Interviewer: How does a small helical binder grip a surface where exposed aromatic and aliphatic side chains lie among charged ones? That is the problem posed by this DUF4298 domain-containing protein from Lawsonella.

The target sequence is: MDDKKLLARIEEMESILNRLTTLLSEADGLLTEVEGAVPSYEKIKEYYCGPLQREDVEAYDAGKIPPDVPCGILSEDAIYDLFFEYQNTAIHMLELATTMVKTA

The starting minibinder is: MKELRRKLPRRRRAYAKLLKREVKVYSEQLDIAASSGDPEATEKLAALLSKILQETKEFFEFLFRRLEERIKEAEKKEKEKQ

The two are predicted to dock like this:
């Protein structure tokens, strides 16, 4: 009875160890990829905040862009959603990091 | 374009909720700093977080202003066609 409790506890703790080890490794990989994408995000932000996105929308409205060219970047919906989701993800990361530091 | 006007109140409300989350997590970070017993470090962190929060608010105010301009431009064009 006591030996089974010992082995069950070890098995449970080993399972948790393995899952957390894998989860943290995978999370670090994704965080590294997001970190590497920050300059790309800044480029889109500069494009939208400066004159170029508005100029390209005007060119689109004037029929200067072939219809087979993807123009999702000219959509106000798509670009706003990117800015919002970037901020939302950043705040989520801060919330998670704060929890993790507090429980470390 | 009518889609943009319809979505604007939702986007404003969603941002207000996100701003509340940002303030809350910054307050939690300040609580951690205050428990360290270094009031100068706590004051420096508070100043930094306040600046970041203000910059975020200014960016989203710019985004909403630009959305409103596009909505007004689209509505003007629609009226001119009628």
């Amino acid at each position: 009875m006591d030996d089974k409790k010992l082995l069950a506890r070890i098995e449970e703790m080993e399972s948790i160890l393995n899952r957390l080890t894998t989860l943290l490794s995978e999370a670090d990989g994704l965080l590294t990829e997001v970190e590497g994408a920050v300059p790309s995000y800044e480029k889109i932000k500069e494009y939208y905040c400066g004159p170029l996105q508005r100029e390209d929308v005007e060119a689109y409205d004037a029929g200067k862009i072939p219809p087979d060219v993807p123009c999702g970047i000219l959509s106000e919906d798509a670009i706003y959603d990117l800015f919002f989701e970037y901020q939302n993800t950043a705040i989520h990361m801060l919330e998670l990091a704060t929890t993790m530091v507090k429980t470390a | 374009m009518k889609e943009l006007r319809r979505k604007l109140p939702r986007r404003r409300r969603a941002y207000a909720k996100l701003l509340k989350r940002e303030v809350k997590v910054y307050s939690e970070q300040l609580d951690i700093a205050a428990s360290s017993g270094d009031p100068e470090a706590t004051e420096k962190l508070a100043a930094l977080l306040s600046k970041i929060l203000q910059e975020t608010k200014e960016f989203f105010e710019f985004l909403f202003r630009r959305l409103e301009e596009r909505i007004k431009e689209a509505e003007k064009k629609e009226k001119e066609k009628q």

Designer: It has to cover greasy patches without stranding charges, here using two helices. All the structures and binding effects we discuss are model predictions, not experimental findings.

Interviewer: Take the binder substitutions V25L and R66L. In helix 1, V25 touches target L94 and E95; in helix 2, R66 hydrogen-bonds to target Q53 and the Y48 backbone.

Designer: Predicted affinity falls sharply, and no reliable pose emerges. Leucine cannot replace arginine's polar interactions, but either substitution could be responsible.

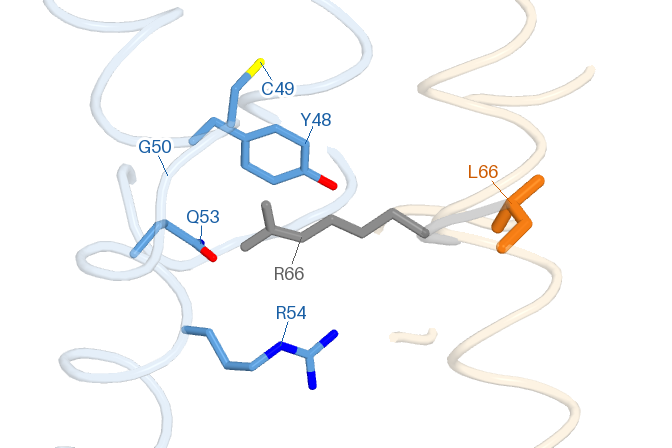
R66L overlaid on the starting pose near target Y48, Q53 and R54, with old side chains gray, new ones orange and target residues blue. Only one of the repeated predictions is pictured each time, with dashes for its possible hydrogen bonds; the text counts only contacts that most of the models share.

Interviewer: What about R21E, F59Y and L67Q? R21 pairs with target E95, F59 meets target K45 and F83, and L67 rests on target Y80.

Designer: They are predicted to destabilize the complex severely, leaving its arrangement uncertain. Plausibly, E21 repels target E95 while the others add polarity to nonpolar contacts.

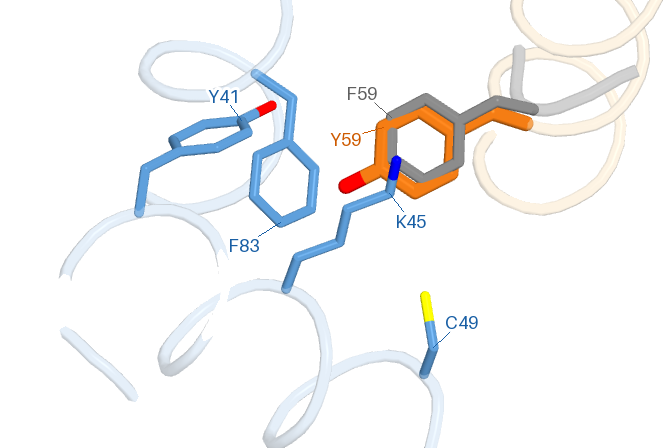
F59Y beside target K45, C49 and F83.

Interviewer: And R21Q, F62W and L63M? F62 touches target C49, and L63 nestles among target Y48, Y80 and F83.

Designer: Predicted affinity falls. M63 keeps those neighbors and W62 adds target Y48, but Q21 trades the salt bridge for a hydrogen bond and loses target N88, which may be the cost.

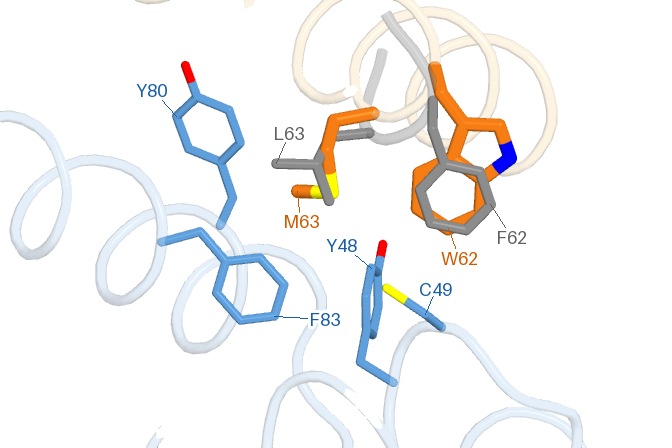
L63M and F62W among target Y48, C49, Y80 and F83.

Interviewer: L18N comes with R66Y. L18 lies against target F84, Q87, N88 and I91, and R66 against target Y48.

Designer: Predicted affinity falls steeply, with no trustworthy pose to inspect. Burying a polar amide where leucine sat could be expensive, as could losing the arginine.

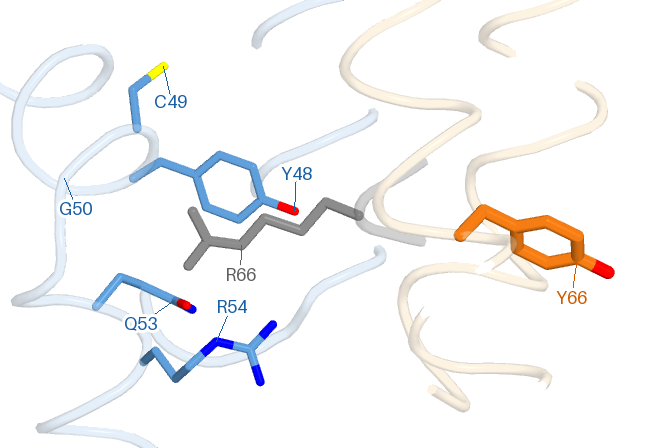
R66Y overlaid on the starting pose near target Y48, Q53 and R54.

Interviewer: Consider A14M and F60W. Both original residues touch target F84, and F60 also meets target Y80 and Q87.

Designer: The pair is predicted to destabilize the complex. M14 stays on target F84, while W60 exchanges target Q87 for F83. Extra bulk may fit poorly here.

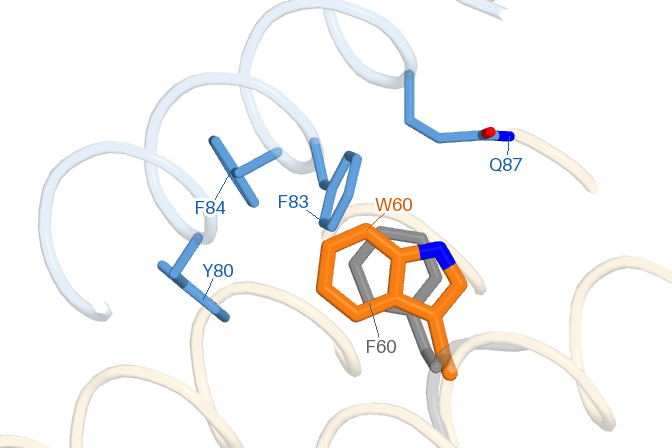
F60W beside target Y80, F83, F84 and Q87.

Interviewer: How do E22M, F62L and F64L fare? E22 hydrogen-bonds to target Q87, while F62 and F64 touch target C49 and Y80, respectively.

Designer: Predicted affinity falls. M22 lies on target I91 without the hydrogen bond, and neither leucine keeps steady contact, so both polar and packing losses may contribute.

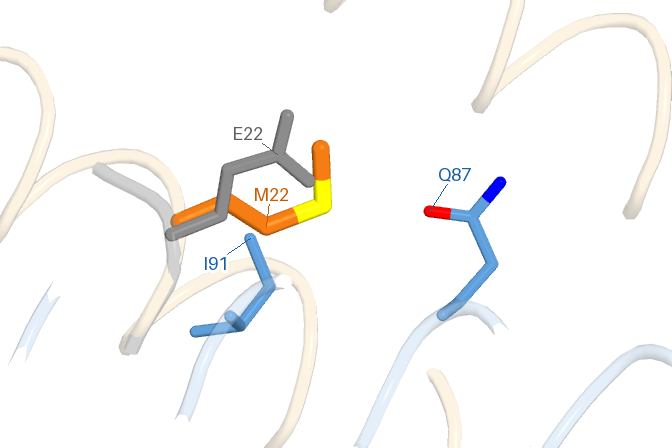
E22M near target Q87 and I91.

Interviewer: Now L67F and R70F, in helix 2. L67 touches target Y80, and R70 forms a salt bridge with target E76.

Designer: Predicted affinity rises, and this design becomes the incumbent. Both rings settle against target E76, perhaps covering its nonpolar stem, while binder R11 takes over pairing with its charge. Neither ring can be credited alone.

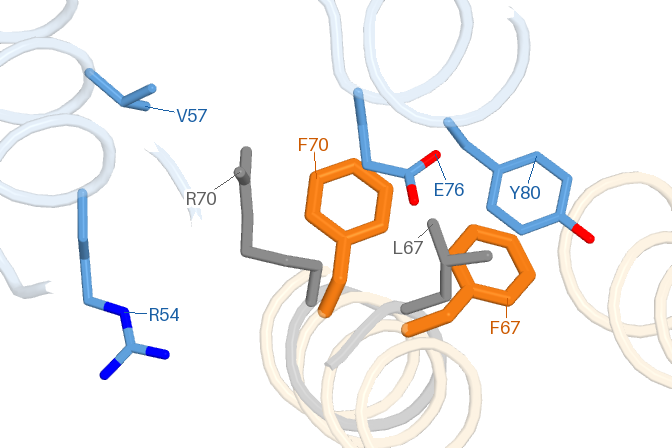
R70F and L67F near target E76 and Y80.

Interviewer: On that background, what of A14M with F67N? A14 meets target F84, and F67 meets target E76.

Designer: They are predicted to destabilize the complex greatly. M14 keeps its neighbor, and N67 hydrogen-bonds to target E76. That bond may be poor payment for the ring's packing, though methionine could share the blame.

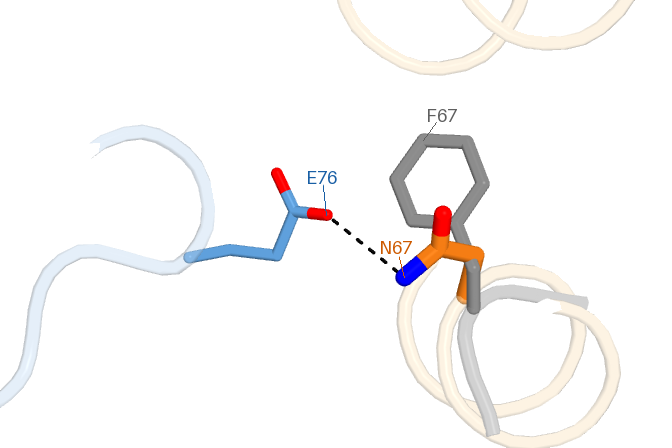
F67N beside target E76.

Interviewer: Take V25F, I32A and F62L. V25 touches target L94 and E95, I32 target K102, and F62 target C49.

Designer: Predicted affinity falls. F25 retains only target L94, A32 loses contact, and L62 merely grazes target C49, suggesting thinner packing at both ends of the site.

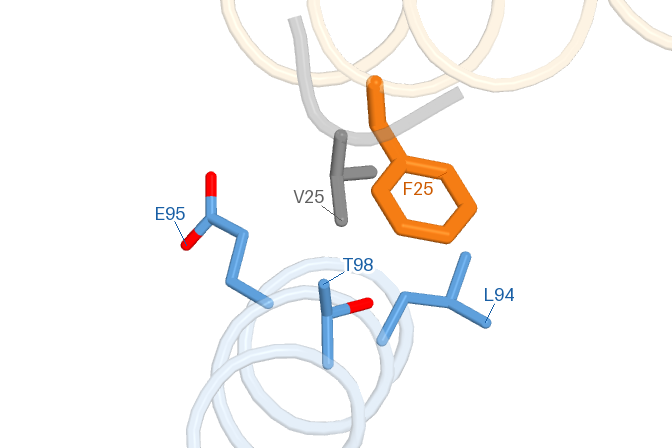
V25F near target L94, E95 and T98.

Interviewer: And R11Q with F59L? R11 bridges target E76 and D77, while F59 spans target K45, C49 and F83.

Designer: There is a large fall in predicted affinity. Q11 contacts target Y80 but cannot form salt bridges, and L59 reaches only target K45. Lost charge and lost coverage probably both matter.

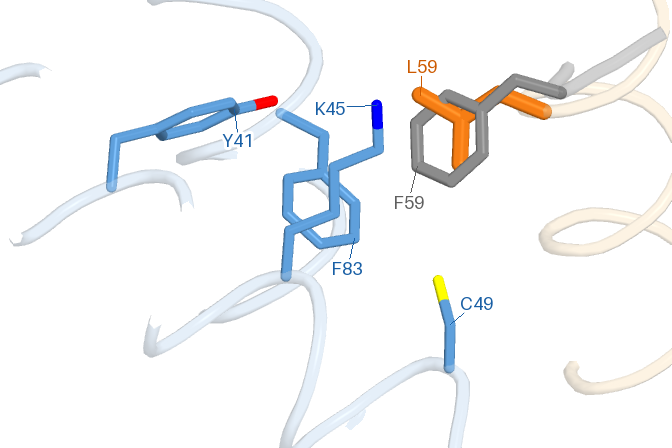
F59L beside target K45, C49 and F83.

Interviewer: What happens with F62W and F70Y, whose original rings touch target C49 and E76, respectively?

Designer: Predicted affinity holds roughly steady, so the incumbent stays. W62 adds target Y48 and Y70 remains on target E76. These positions seem to tolerate other aromatics.

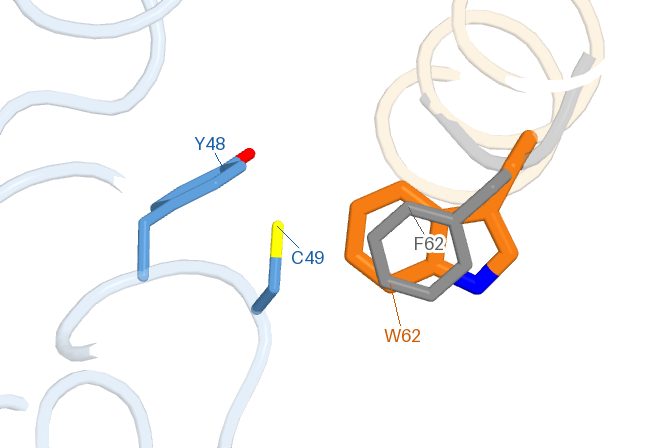
F62W beside target Y48 and C49.

Interviewer: Consider Q29I, L48E and F62Y. Q29 skims target L94 and T98, binder L48 has no steady partner, and F62 touches target C49.

Designer: Together they are predicted to stabilize the complex, and all are carried forward in the new incumbent. Y62 shifts onto target Y48, and binder E28 gains a salt bridge with target K102. That may help, but I29 only brushes the target and E48 makes no lasting contact, so the cause is unclear.

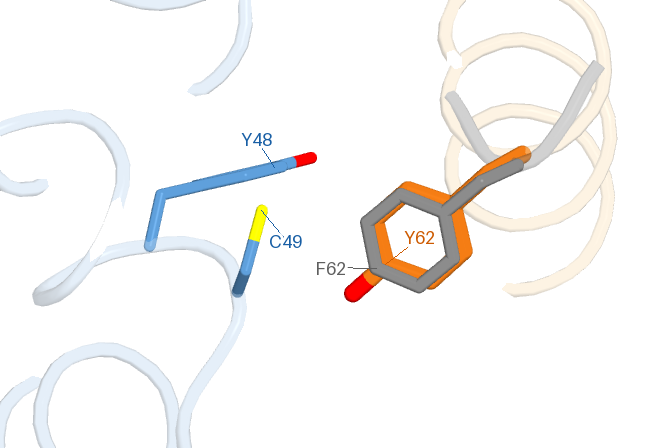
F62Y beside target Y48 and C49.

Interviewer: How about Y15W and L18A? Y15 grazes target F84, while L18 covers target F84, Q87, N88 and I91.

Designer: Predicted affinity falls a long way. A18 keeps only target F84, and W15 makes just glancing contact. Shrinking the leucine probably leaves a gap that tryptophan doesn't fill.

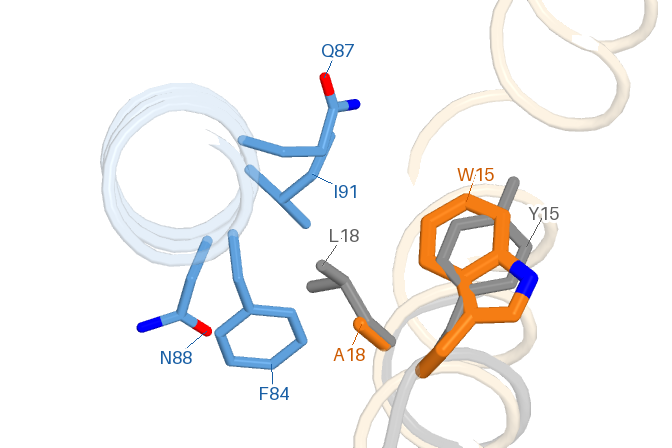
L18A and Y15W near target F84, Q87, N88 and I91.

Interviewer: Now F60L, L63F and K77H. F60 and L63 sit in the target's aromatic patch around Y80, and binder K77 pairs with target D61.

Designer: This design is predicted to destabilize the complex heavily. L60 and H77 lose steady contact, while F63 keeps leucine's neighbors. Moving a ring along the helix apparently cannot make up for those losses.

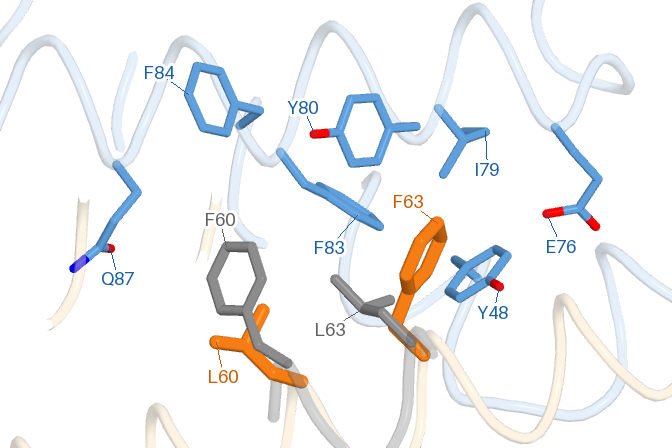
L63F and F60L near target Y48, Y80, F83 and F84.

Interviewer: And Y15D, R21N and F70R? Y15 skims target F84, R21 engages target N88, I91 and E95, and F70 rests on target E76.

Designer: Predicted affinity falls markedly. D15 hydrogen-bonds to target Y80 and R70 to the target L74 backbone, but N21 hardly reaches its partners. The new bonds may not repay the lost salt bridge and rings.

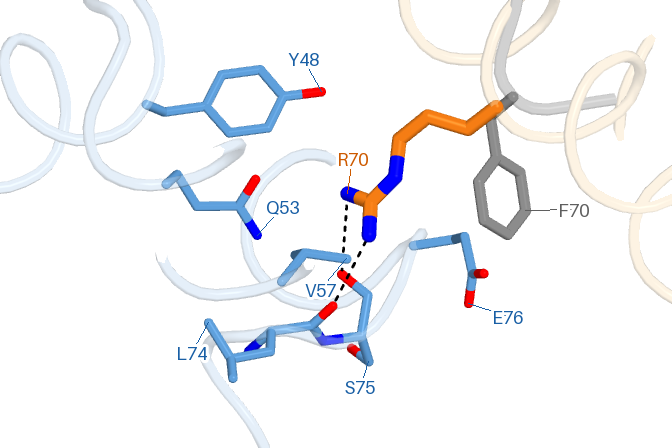
F70R near target L74, S75 and E76.

Interviewer: Take R11W with A14M. R11 pairs with target E76 and D77, and A14 touches target F84.

Designer: Predicted affinity falls. W11 spreads over target D77, Y80 and F84 without salt bridges, and M14 stays on F84. Binder L18 and F60 each lose a contact, perhaps through crowding.

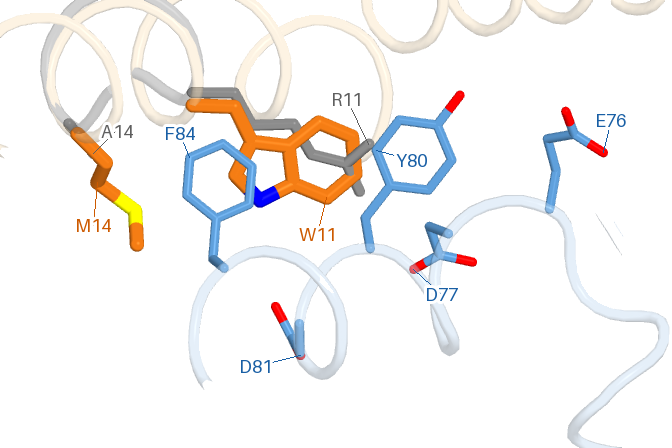
R11W and A14M near target E76, D77, Y80 and F84.

Interviewer: What about Y62M and R66K? Both original residues lie on target Y48, and R66 also hydrogen-bonds to its backbone and to target Q53.

Designer: Predicted affinity is essentially unchanged, and the incumbent remains. M62 makes only light contact, and K66 stays on target Y48 without the hydrogen bonds. Those bonds therefore look dispensable, while a long, positive side chain may matter more.

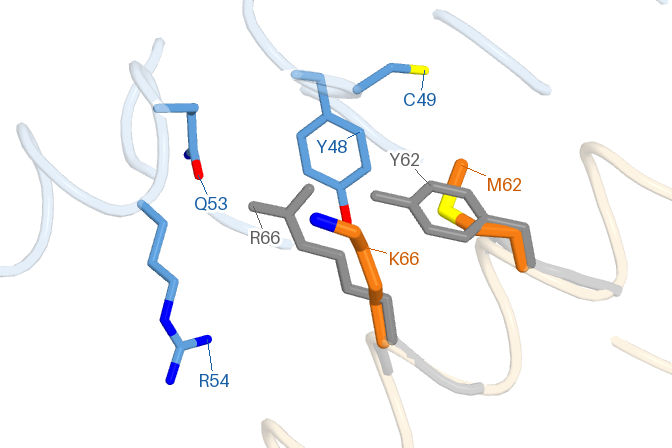
R66K and Y62M near target Y48, C49, Q53 and R54.

Interviewer: Consider L63F with R66E. L63 meets target Y48, Y80 and F83, and R66 sits close to the like charge of target R54.

Designer: They are predicted to destabilize the complex strongly, even though E66 forms a salt bridge with target R54. F63 keeps the same neighbors but may crowd them, and E66 gives up target Y48. Their effects cannot be separated.

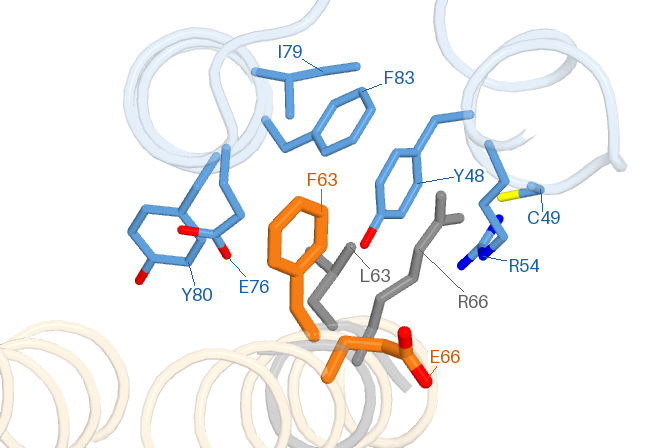
L63F and R66E near target Y48, R54, Y80 and F83.

Interviewer: And E22Y with F59Q? E22 contacts target Q87 and I91, and F59 covers target K45, C49 and F83.

Designer: Predicted affinity falls drastically. Y22 keeps its partners and adds target L94, but Q59 scarcely touches the target, and nearby binder T56, F60 and L63 shed contacts. Losing the ring plausibly loosens helix 2.

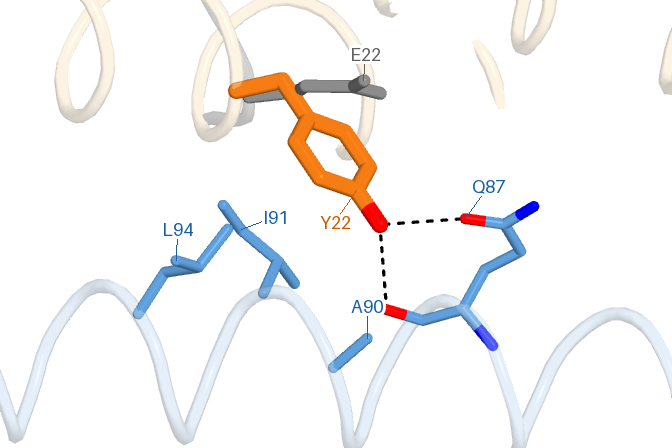
E22Y near target Q87, I91 and L94.

Interviewer: Which design is best overall?

Designer: The one carrying Q29I, L48E, F62Y, L67F and R70F. Its predicted affinity is far above the starting design's, and its interface is modelled with confidence.

Its sequence is: MKELRRKLPRRRRAYAKLLKREVKVYSEILDIAASSGDPEATEKLAAELSKILQETKEFFEYLFRRFEEFIKEAEKKEKEKQ

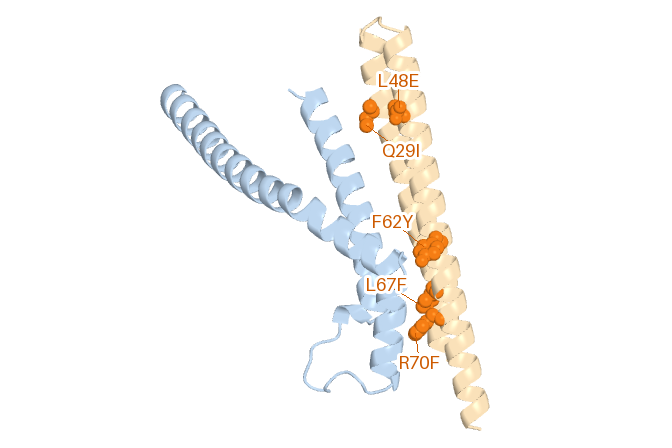
The final complex, with the target pale blue, the binder pale orange and side chains that differ from the start as orange spheres.

Interviewer: So what does this target want from a binder?

Designer: Since substitutions come in groups, the lessons for single positions are inferences. The predictions favor a nonpolar core, with binder F59, F60 and L63 on the target patch of Y48, Y80, F83 and F84, and binder L18 between target F84 and I91. Beside it, they favor aromatic rings at binder 67 and 70 against target E76.

Around that core, they favor binder R11 facing target E76 and D77, R21 facing target E95, E22 hydrogen-bonding to target Q87, and arginine or lysine at binder 66 along target Y48. Binder position 62 is more forgiving, with aromatics or methionine appearing in designs that hold their ground.

They disfavor shrinking binder 18, 59 or 60, making 18, 59 or 67 polar, adding bulk at 14 or 63, and removing the positive charge at 11, 21 or 66. In these models, a new hydrogen bond or salt bridge seldom makes up for lost packing.